User: The target, an ArsR/SmtB family transcription factor from Deinococcus, has a lone phenylalanine near its C-terminus. How do substitutions affect an 85-residue minibinder covering that site?

Target: MTVATREMQITDMLEALTDPVRVELLRVLREGHEHCQHLPDYLGIHVSDLTKSMNLPQPTVSRHLARLRQVGLVRVERRAQWMYYTRDEAVIASLKQQFNQL

Starting binder: MARIIFTPEERRRLVRIFKKLYRVFAEEAKKLDEEGRRKWREAAAKFYDALNDFEESDDDDIDSIEFNAFINEIIDIILFDPIGV

Structure prediction before any mutation:
């Protein structure tokens, strides 16, 4: 039962990666992390900045971010009224390790 | 002990997903430098071998090592590297 639920979550994560907009969102989020991971208070990228980076309408970007959050690949952090998105690095690492069994 | 076991339905879904992943990642690979493109070509060859085995196997006997290696390389290309993580 728990194993079947876990496998469905993995499959949903992989399916989320079949859309090039979601792949590019993850790349933008990774680039932000690479540039800013040394900062002690880095929370991620605000949705308005992601919209500018993607050059797409905000409803489109928000829909894709919601899907990535639903499957666990991104997290949202709130500070005051601002919402920031990051990759969930532990989930992404766990996804890689699920298939690296010996 | 740690092998992932898939039902026939889950296996068929994964095959469809991996075909879509290949298409997306083939386009993403065009953005890579020469070393990244070489890594992609090697992974793509392993992808077709693993996909054939996955489609043809009895579900409990799939060679998960090669399959997981392909997934890990896809994840590395898109989520970790060759771009920089």
């Amino acid at each position: 039962m728990t194993v079947a639920t876990r496998e469905m979550q993995i499959t949903d994560m992989l399916e989320a990666l079949t859309d090039p907009v979601r792949v590019e969102l993850l790349r933008v989020l990774r680039e932000g992390h690479e540039h800013c991971q040394h900062l002690p208070d880095y929370l991620g990228i605000h949705v308005s900045d992601l919209t500018k980076s993607m050059n797409l309408p905000q409803p489109t970007v928000s829909r894709h971010l919601a899907r990535l959050r639903q499957v666990g690949l991104v997290r949202v952090e709130r500070r005051a009224q601002w919402m920031y998105y990051t990759r969930d690095e532990a989930v992404i690492a766990s996804l890689k390790q699920q298939f690296n069994q010996l | 002990m740690a092998r992932i076991i898939f039902t026939p339905e889950e296996r068929r879904r994964l095959v469809r997903i991996f075909k879509k992943l290949y298409r997306v990642f083939a386009e993403e690979a065009k953005k890579l430098d020469e070393e990244g493109r070489r890594k992609w070509r090697e992974a793509a060859a392993k992808f077709y071998d693993a996909l054939n085995d996955f489609e043809e196997s009895d579900d409990d006997d799939i060679d998960s090592i090669e399959f997981n290696a392909f997934i890990n390389e896809i994840i590395d290309i898109i989520l970790f590297d060759p771009i920089g993580v």

Reply: The binder lays helices 1 and 3 against the target, with helix 3 reaching that ring, Phe99. All structures and effects here come from computational prediction, with no experiment to confirm them.

User: Take S64Q with F80M, in helix 3. Ser64 has no steady partner; Phe80 touches target Ile92 and hydrogen-bonds to Arg30 through the backbone.

Reply: Predicted binding is essentially unchanged, so the starting design remains the current lead. The pose shifts and neither new residue holds a contact, suggesting the ring at 80 is dispensable.

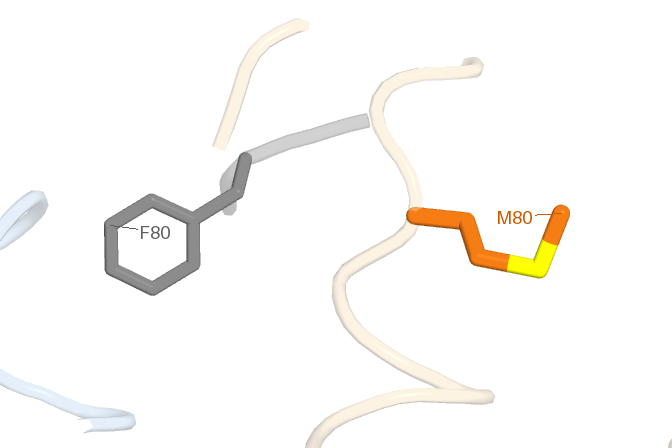
F80M, with the old binder overlaid on the new pose; close-ups show old side chains gray, new ones orange and target residues blue, though none is near enough here. Dashes in these pictures mark polar contacts in a single prediction; a bond that most other predictions lack is treated as absent in the text.

User: What about F6L and L21I? Loop residue Phe6 has no stable contact, while Leu21 in helix 1 rests on target Leu17 and Thr18.

Reply: This mutant is a poorer predicted binder. Leu6 reaches target Glu7, but Ile21 keeps only Thr18. Isoleucine branches nearer the backbone, which may hinder reaching Leu17.

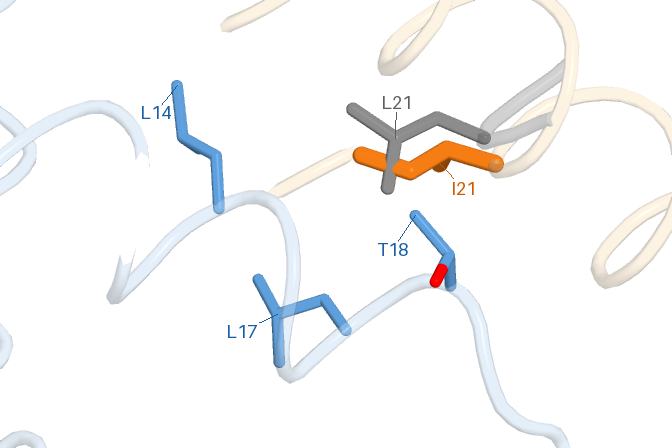
L21I beside target Leu14, Leu17 and Thr18.

User: And F18Y, F25W, L32Y and I78V? Phe18 touches target Leu14, Phe25 grazes Leu17 and Val23, Ile78 grazes Val23, Arg27 and Arg30, and Leu32 has no partner.

Reply: Together they are predicted to diminish binding. Val78 settles against target Leu17 and Val23, but none of the new aromatics holds a contact, so their bulk may be poorly accommodated.

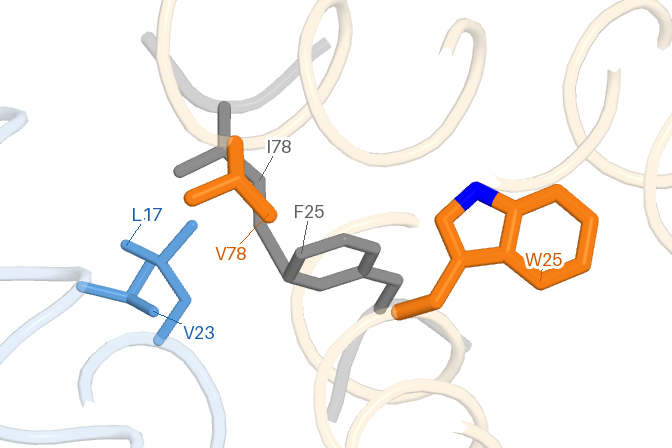
I78V and F25W near target Leu17 and Val23.

User: What of I71V with F80N? In helix 3, Ile71 packs against target Phe99, and Phe80 against Ile92.

Reply: The result is a poorer predicted binder. Asn80 adds a hydrogen bond to target Arg87, but the shorter Val71 loses Phe99, which may cost more.

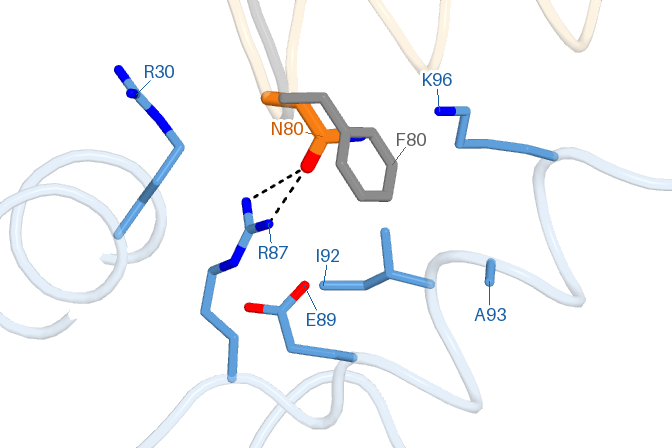
F80N near target Arg30, Arg87 and Ile92.

User: Suppose F80N joins S64V, N68A and I75V. Asn68 touches target Phe99 and hydrogen-bonds to its backbone; Ile75 meets Leu95 and Lys96.

Reply: This combination is predicted to boost binding and becomes the current lead. Val64 and Ala68 both contact target Phe99, Val75 keeps Leu95, and Asn80 bonds with Arg30 and Arg87. Small nonpolar groups plausibly suit the ring, though no substitution is isolated.

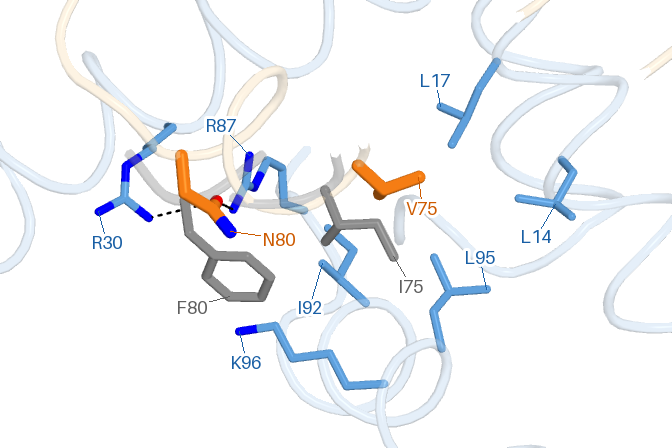
F80N and I75V with target Arg30, Arg87 and Leu95.

User: How do V64Y and A68M fare, replacing two of Phe99's neighbors?

Reply: They make a poorer predicted binder. The pose shifts: Tyr64 meets target Val3 and Glu7, Met68 meets Glu7 and Leu102, and binder Asp76 loses its salt bridge to Lys96. The larger side chains probably cannot fit beside Phe99.

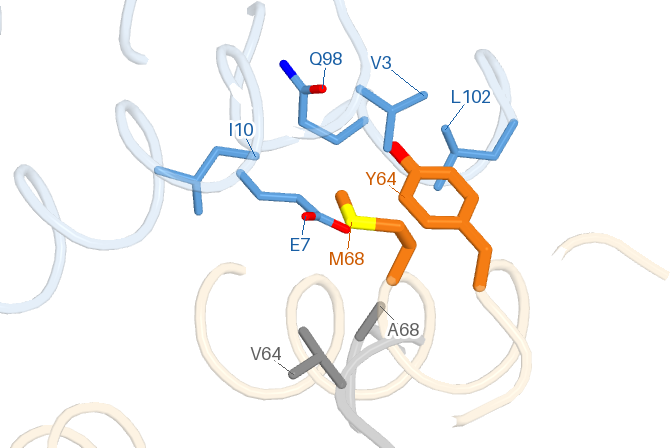
V64Y and A68M near target Val3, Glu7 and Leu102, with the old binder overlaid on the new pose.

User: What about L21P and E28M in helix 1? Leu21 covers target Leu14, Leu17 and Thr18; Glu28 touches Val23 and pairs with Arg27, near the like-charged Glu24.

Reply: Predicted binding is greatly diminished, and no reliable pose emerges. Proline likely disrupts the helix, and methionine cannot form the salt bridge.

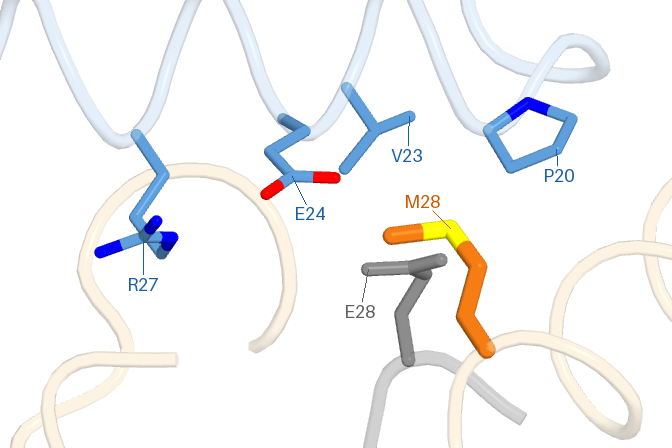
E28M near target Val23, Glu24 and Arg27.

User: And E10Q with F18L, in the same helix? Glu10 brushes target Met8, and Phe18 lies against Leu14.

Reply: This is a better predicted binder and takes over as the current lead. Gln10 packs against and hydrogen-bonds to target Glu7, while Leu18 only skims Leu14. A neutral amide plausibly suits that acidic neighbor, though F18L may contribute.

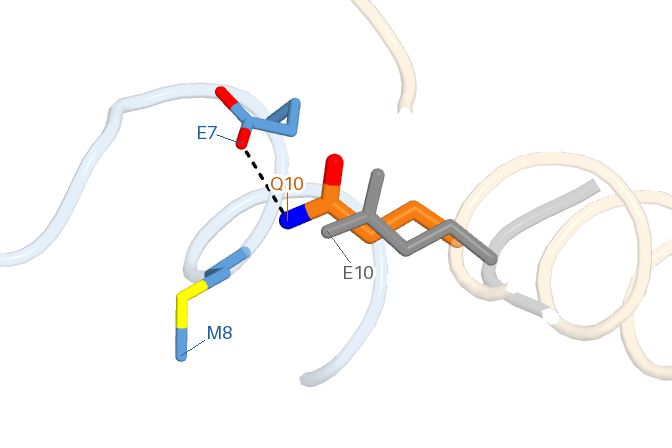
E10Q beside target Glu7 and Met8.

User: Consider I17Y, V24Y, N80F and I83D. Ile17 contacts target Leu14 and Glu15, Val24 contacts Thr18 and Pro20, Asn80 meets Arg30 and Arg87, and loop residue Ile83 touches Arg27.

Reply: The mutant is a much poorer predicted binder, with no dependable placement. The tyrosines may crowd helix 1's closely packed face.

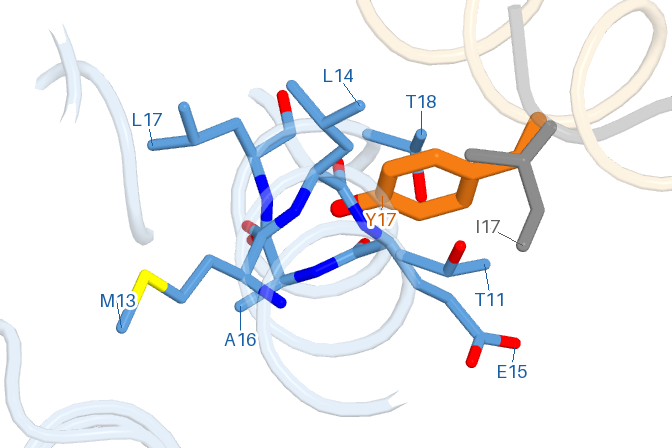
I17Y near target Leu14 and Glu15, overlaid on the earlier design's pose.

User: What do N72Q and L79Q do in helix 3? Asn72 touches target Lys96 and bonds to its backbone; Leu79 contacts Leu17 and Leu26, with backbone hydrogen bonds to Arg30 and Arg87.

Reply: They are predicted to diminish binding sharply. Gln72 touches target Lys96 without the hydrogen bond, and Gln79 merely grazes Arg30 and Ile92. A polar amide is probably ill suited to replace leucine's hydrophobic packing.

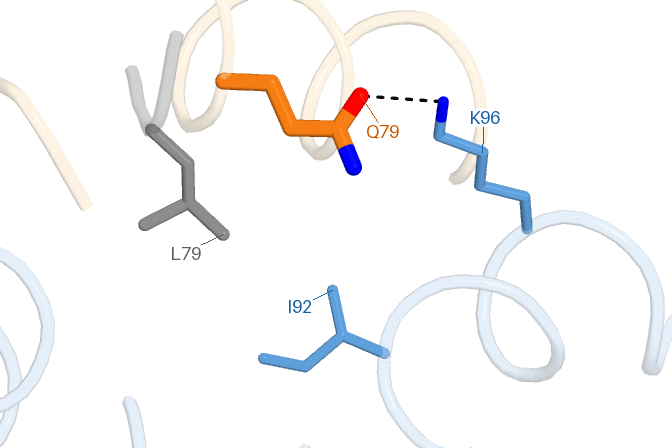
L79Q near target Ile92 and Lys96, with the old binder overlaid on the new pose.

User: What if that leucine changes by L79I, alongside D76N? Asp76 currently has no steady partner.

Reply: Predicted binding holds about level, and the current lead stays. In a shifted pose, Ile79 contacts target Ile92 and Ala93, and Asn76 hydrogen-bonds to Lys96. Staying hydrophobic may matter more at 79 than exact shape.

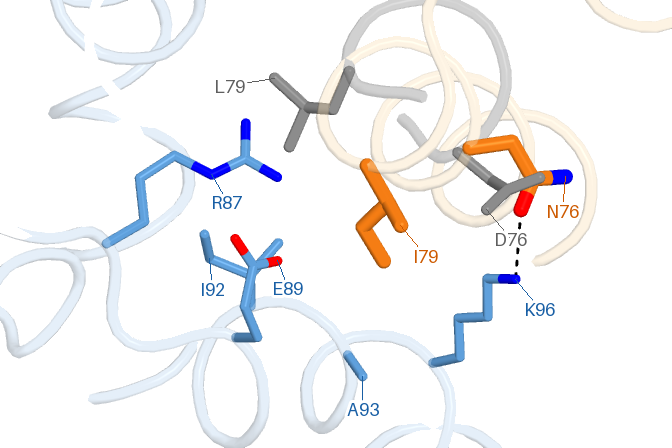
L79I and D76N near target Ile92, Ala93 and Lys96, with the old binder overlaid on the new pose.

User: How about L14P, L18I, L21G and I71V? All four original residues reach target Leu14, binder Leu14 and Leu18 only lightly. Leu21 also covers Leu17 and Thr18, and Ile71 covers Phe99.

Reply: A far poorer predicted binder results. Ile18 and Val71 touch target Leu14, but Val71 loses Phe99 and Gly21 only skims Thr18. Proline and glycine probably also destabilize helix 1.

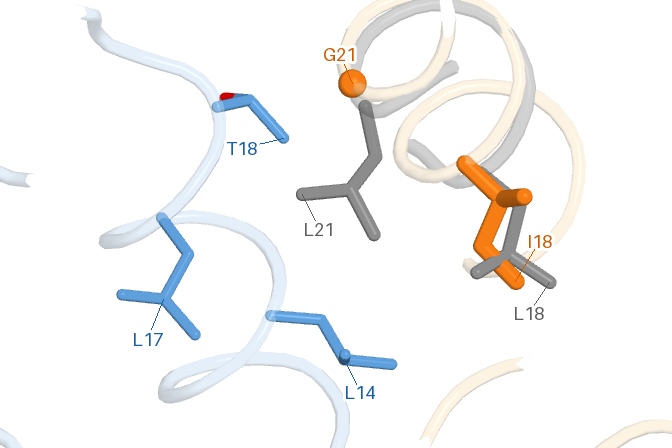
L21G and L18I with target Leu14, Leu17 and Thr18.

User: And F25M with N72E? Phe25 rests on target Leu17, and Asn72 bonds to the backbone of Lys96.

Reply: The pair is predicted to diminish binding. Met25 finds no steady partner, and Glu72 only brushes target Lys96 and Asn100. Either lost contact could be responsible.

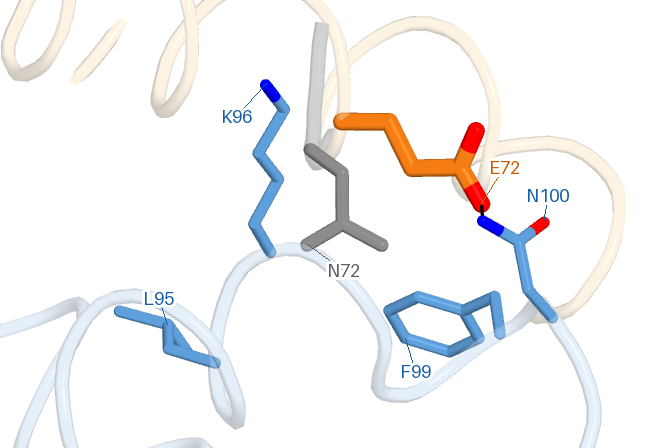
N72E near target Lys96 and Asn100.

User: What about F25L with K31Y? Lys31, in helix 1, sits near the similarly charged target Arg27.

Reply: This mutant is a much poorer predicted binder. Neither new residue holds a contact, and binder Glu28 loses its backbone bond to target Arg27. Losing Phe25's packing may contribute, but the contacts hardly explain so large a drop.

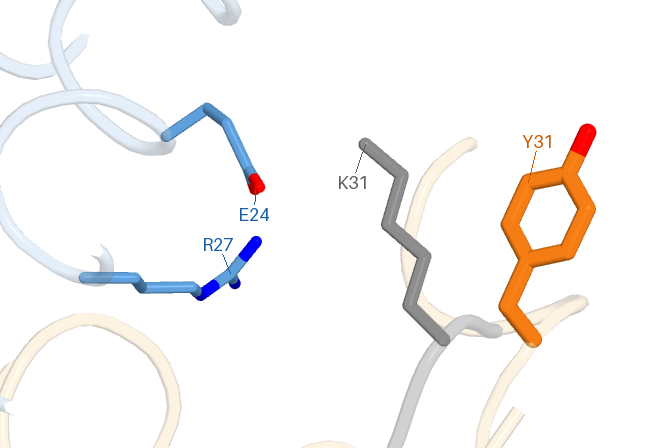
K31Y near target Glu24 and Arg27.

User: Take K20F and N72R. Lys20 in helix 1 leans on target Thr18, and Asn72 on Lys96.

Reply: These are predicted to diminish binding severely, leaving the pose uncertain. Arginine may be too long at 72 and repel target Lys96, though Phe20 could share the blame.

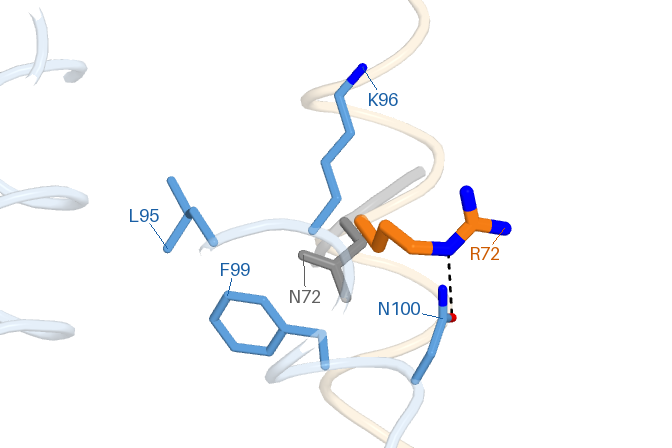
N72R near target Lys96, Phe99 and Asn100.

User: What of F6E, V24E, I71Q and V75G? Phe6 touches target Glu7, Val24 touches Thr18 and Pro20, Ile71 touches Leu14 and Phe99, and Val75 touches Leu17.

Reply: That makes a far poorer predicted binder, which cannot be placed with confidence. Stripping so much hydrophobic surface, while adding an acid near target Glu7, is the likely cause.

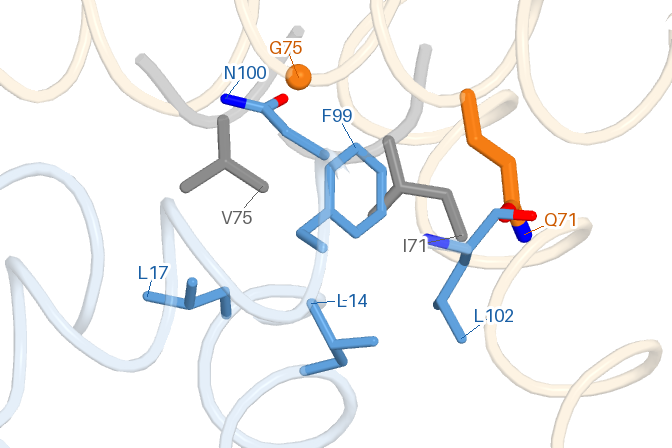
I71Q and V75G near target Leu14, Leu17 and Phe99.

User: And I17G with L21W? Both original residues contact target Leu14, with Ile17 also reaching Glu15, and Leu21 reaching Leu17 and Thr18.

Reply: Predicted binding falls steeply, with no trustworthy pose. Glycine probably leaves a gap, while tryptophan may overfill its space.

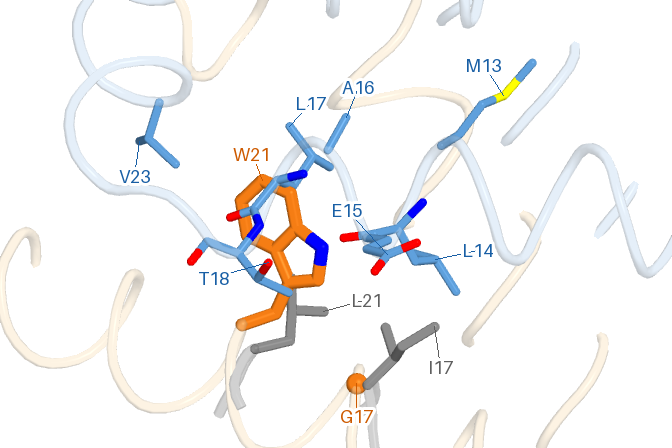
L21W and I17G near target Leu14, Leu17 and Thr18, overlaid on the earlier design's pose.

User: What about M1S and K31R? Terminal Met1 has no steady contact, and Lys31 lies near target Arg27.

Reply: They are predicted to boost binding, making this the current lead. Ser1 has no partner and Arg31 still faces target Arg27, so their own contacts don't explain it. The pose shifts, bringing binder Arg3 onto target Leu102 and binder Ile4 onto Arg6 and Ile10, which may help.

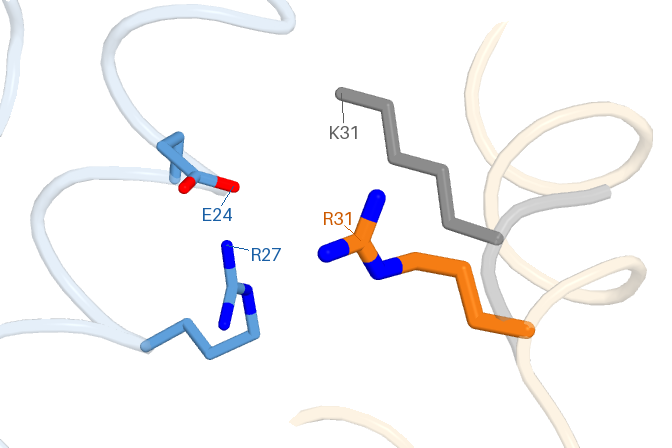
K31R near target Glu24 and Arg27.

User: How do F25M and N72E behave on this background, where Phe25 touches target Val23 and Asn72 touches Lys96?

Reply: The mutant is a poorer predicted binder. Met25 has no stable contact, and Glu72 only grazes target Phe99 and Asn100. As before, lost packing at either position is a plausible reason.

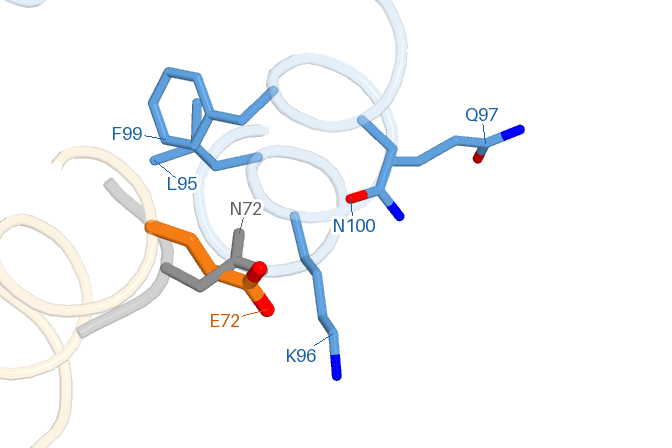
N72E near target Lys96, Phe99 and Asn100.

User: Which design is best overall, and what does this target want?

Reply: The best carries M1S, E10Q, F18L, K31R, S64V, N68A, I75V and F80N. It is a far better predicted binder than the start, with a confidently modelled interface.

Final binder: SARIIFTPEQRRRLVRILKKLYRVFAEEAKRLDEEGRRKWREAAAKFYDALNDFEESDDDDIDVIEFAAFINEIVDIILNDPIGV

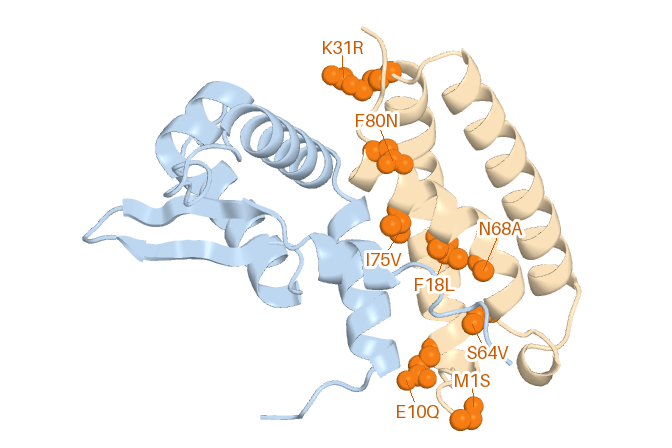
The final complex, target pale blue and binder pale orange, with side chains that differ from the start as orange spheres.

The predictions favor hydrophobic side chains matched in size to two patches, though substitutions came in groups, so single-position preferences are inferences. Around target Phe99, they favor small residues at binder 64 and 68 and isoleucine at 71. Along target Leu14, Leu17, Thr18, Pro20 and Val23, they favor keeping binder Ile17, Leu21, Val24 and Phe25. Binder 75 and 79 should stay aliphatic against target Ile92 and its neighbors.

At the edges, neutral amides suit binder 10, 72 and 80, facing target Glu7, Lys96 and Arg30 respectively. The predictions disfavor proline or glycine in the contact helices, added bulk at 17, 21, 24, 64 or 68, charge at 72, and polar replacements for the hydrophobic core of the interface.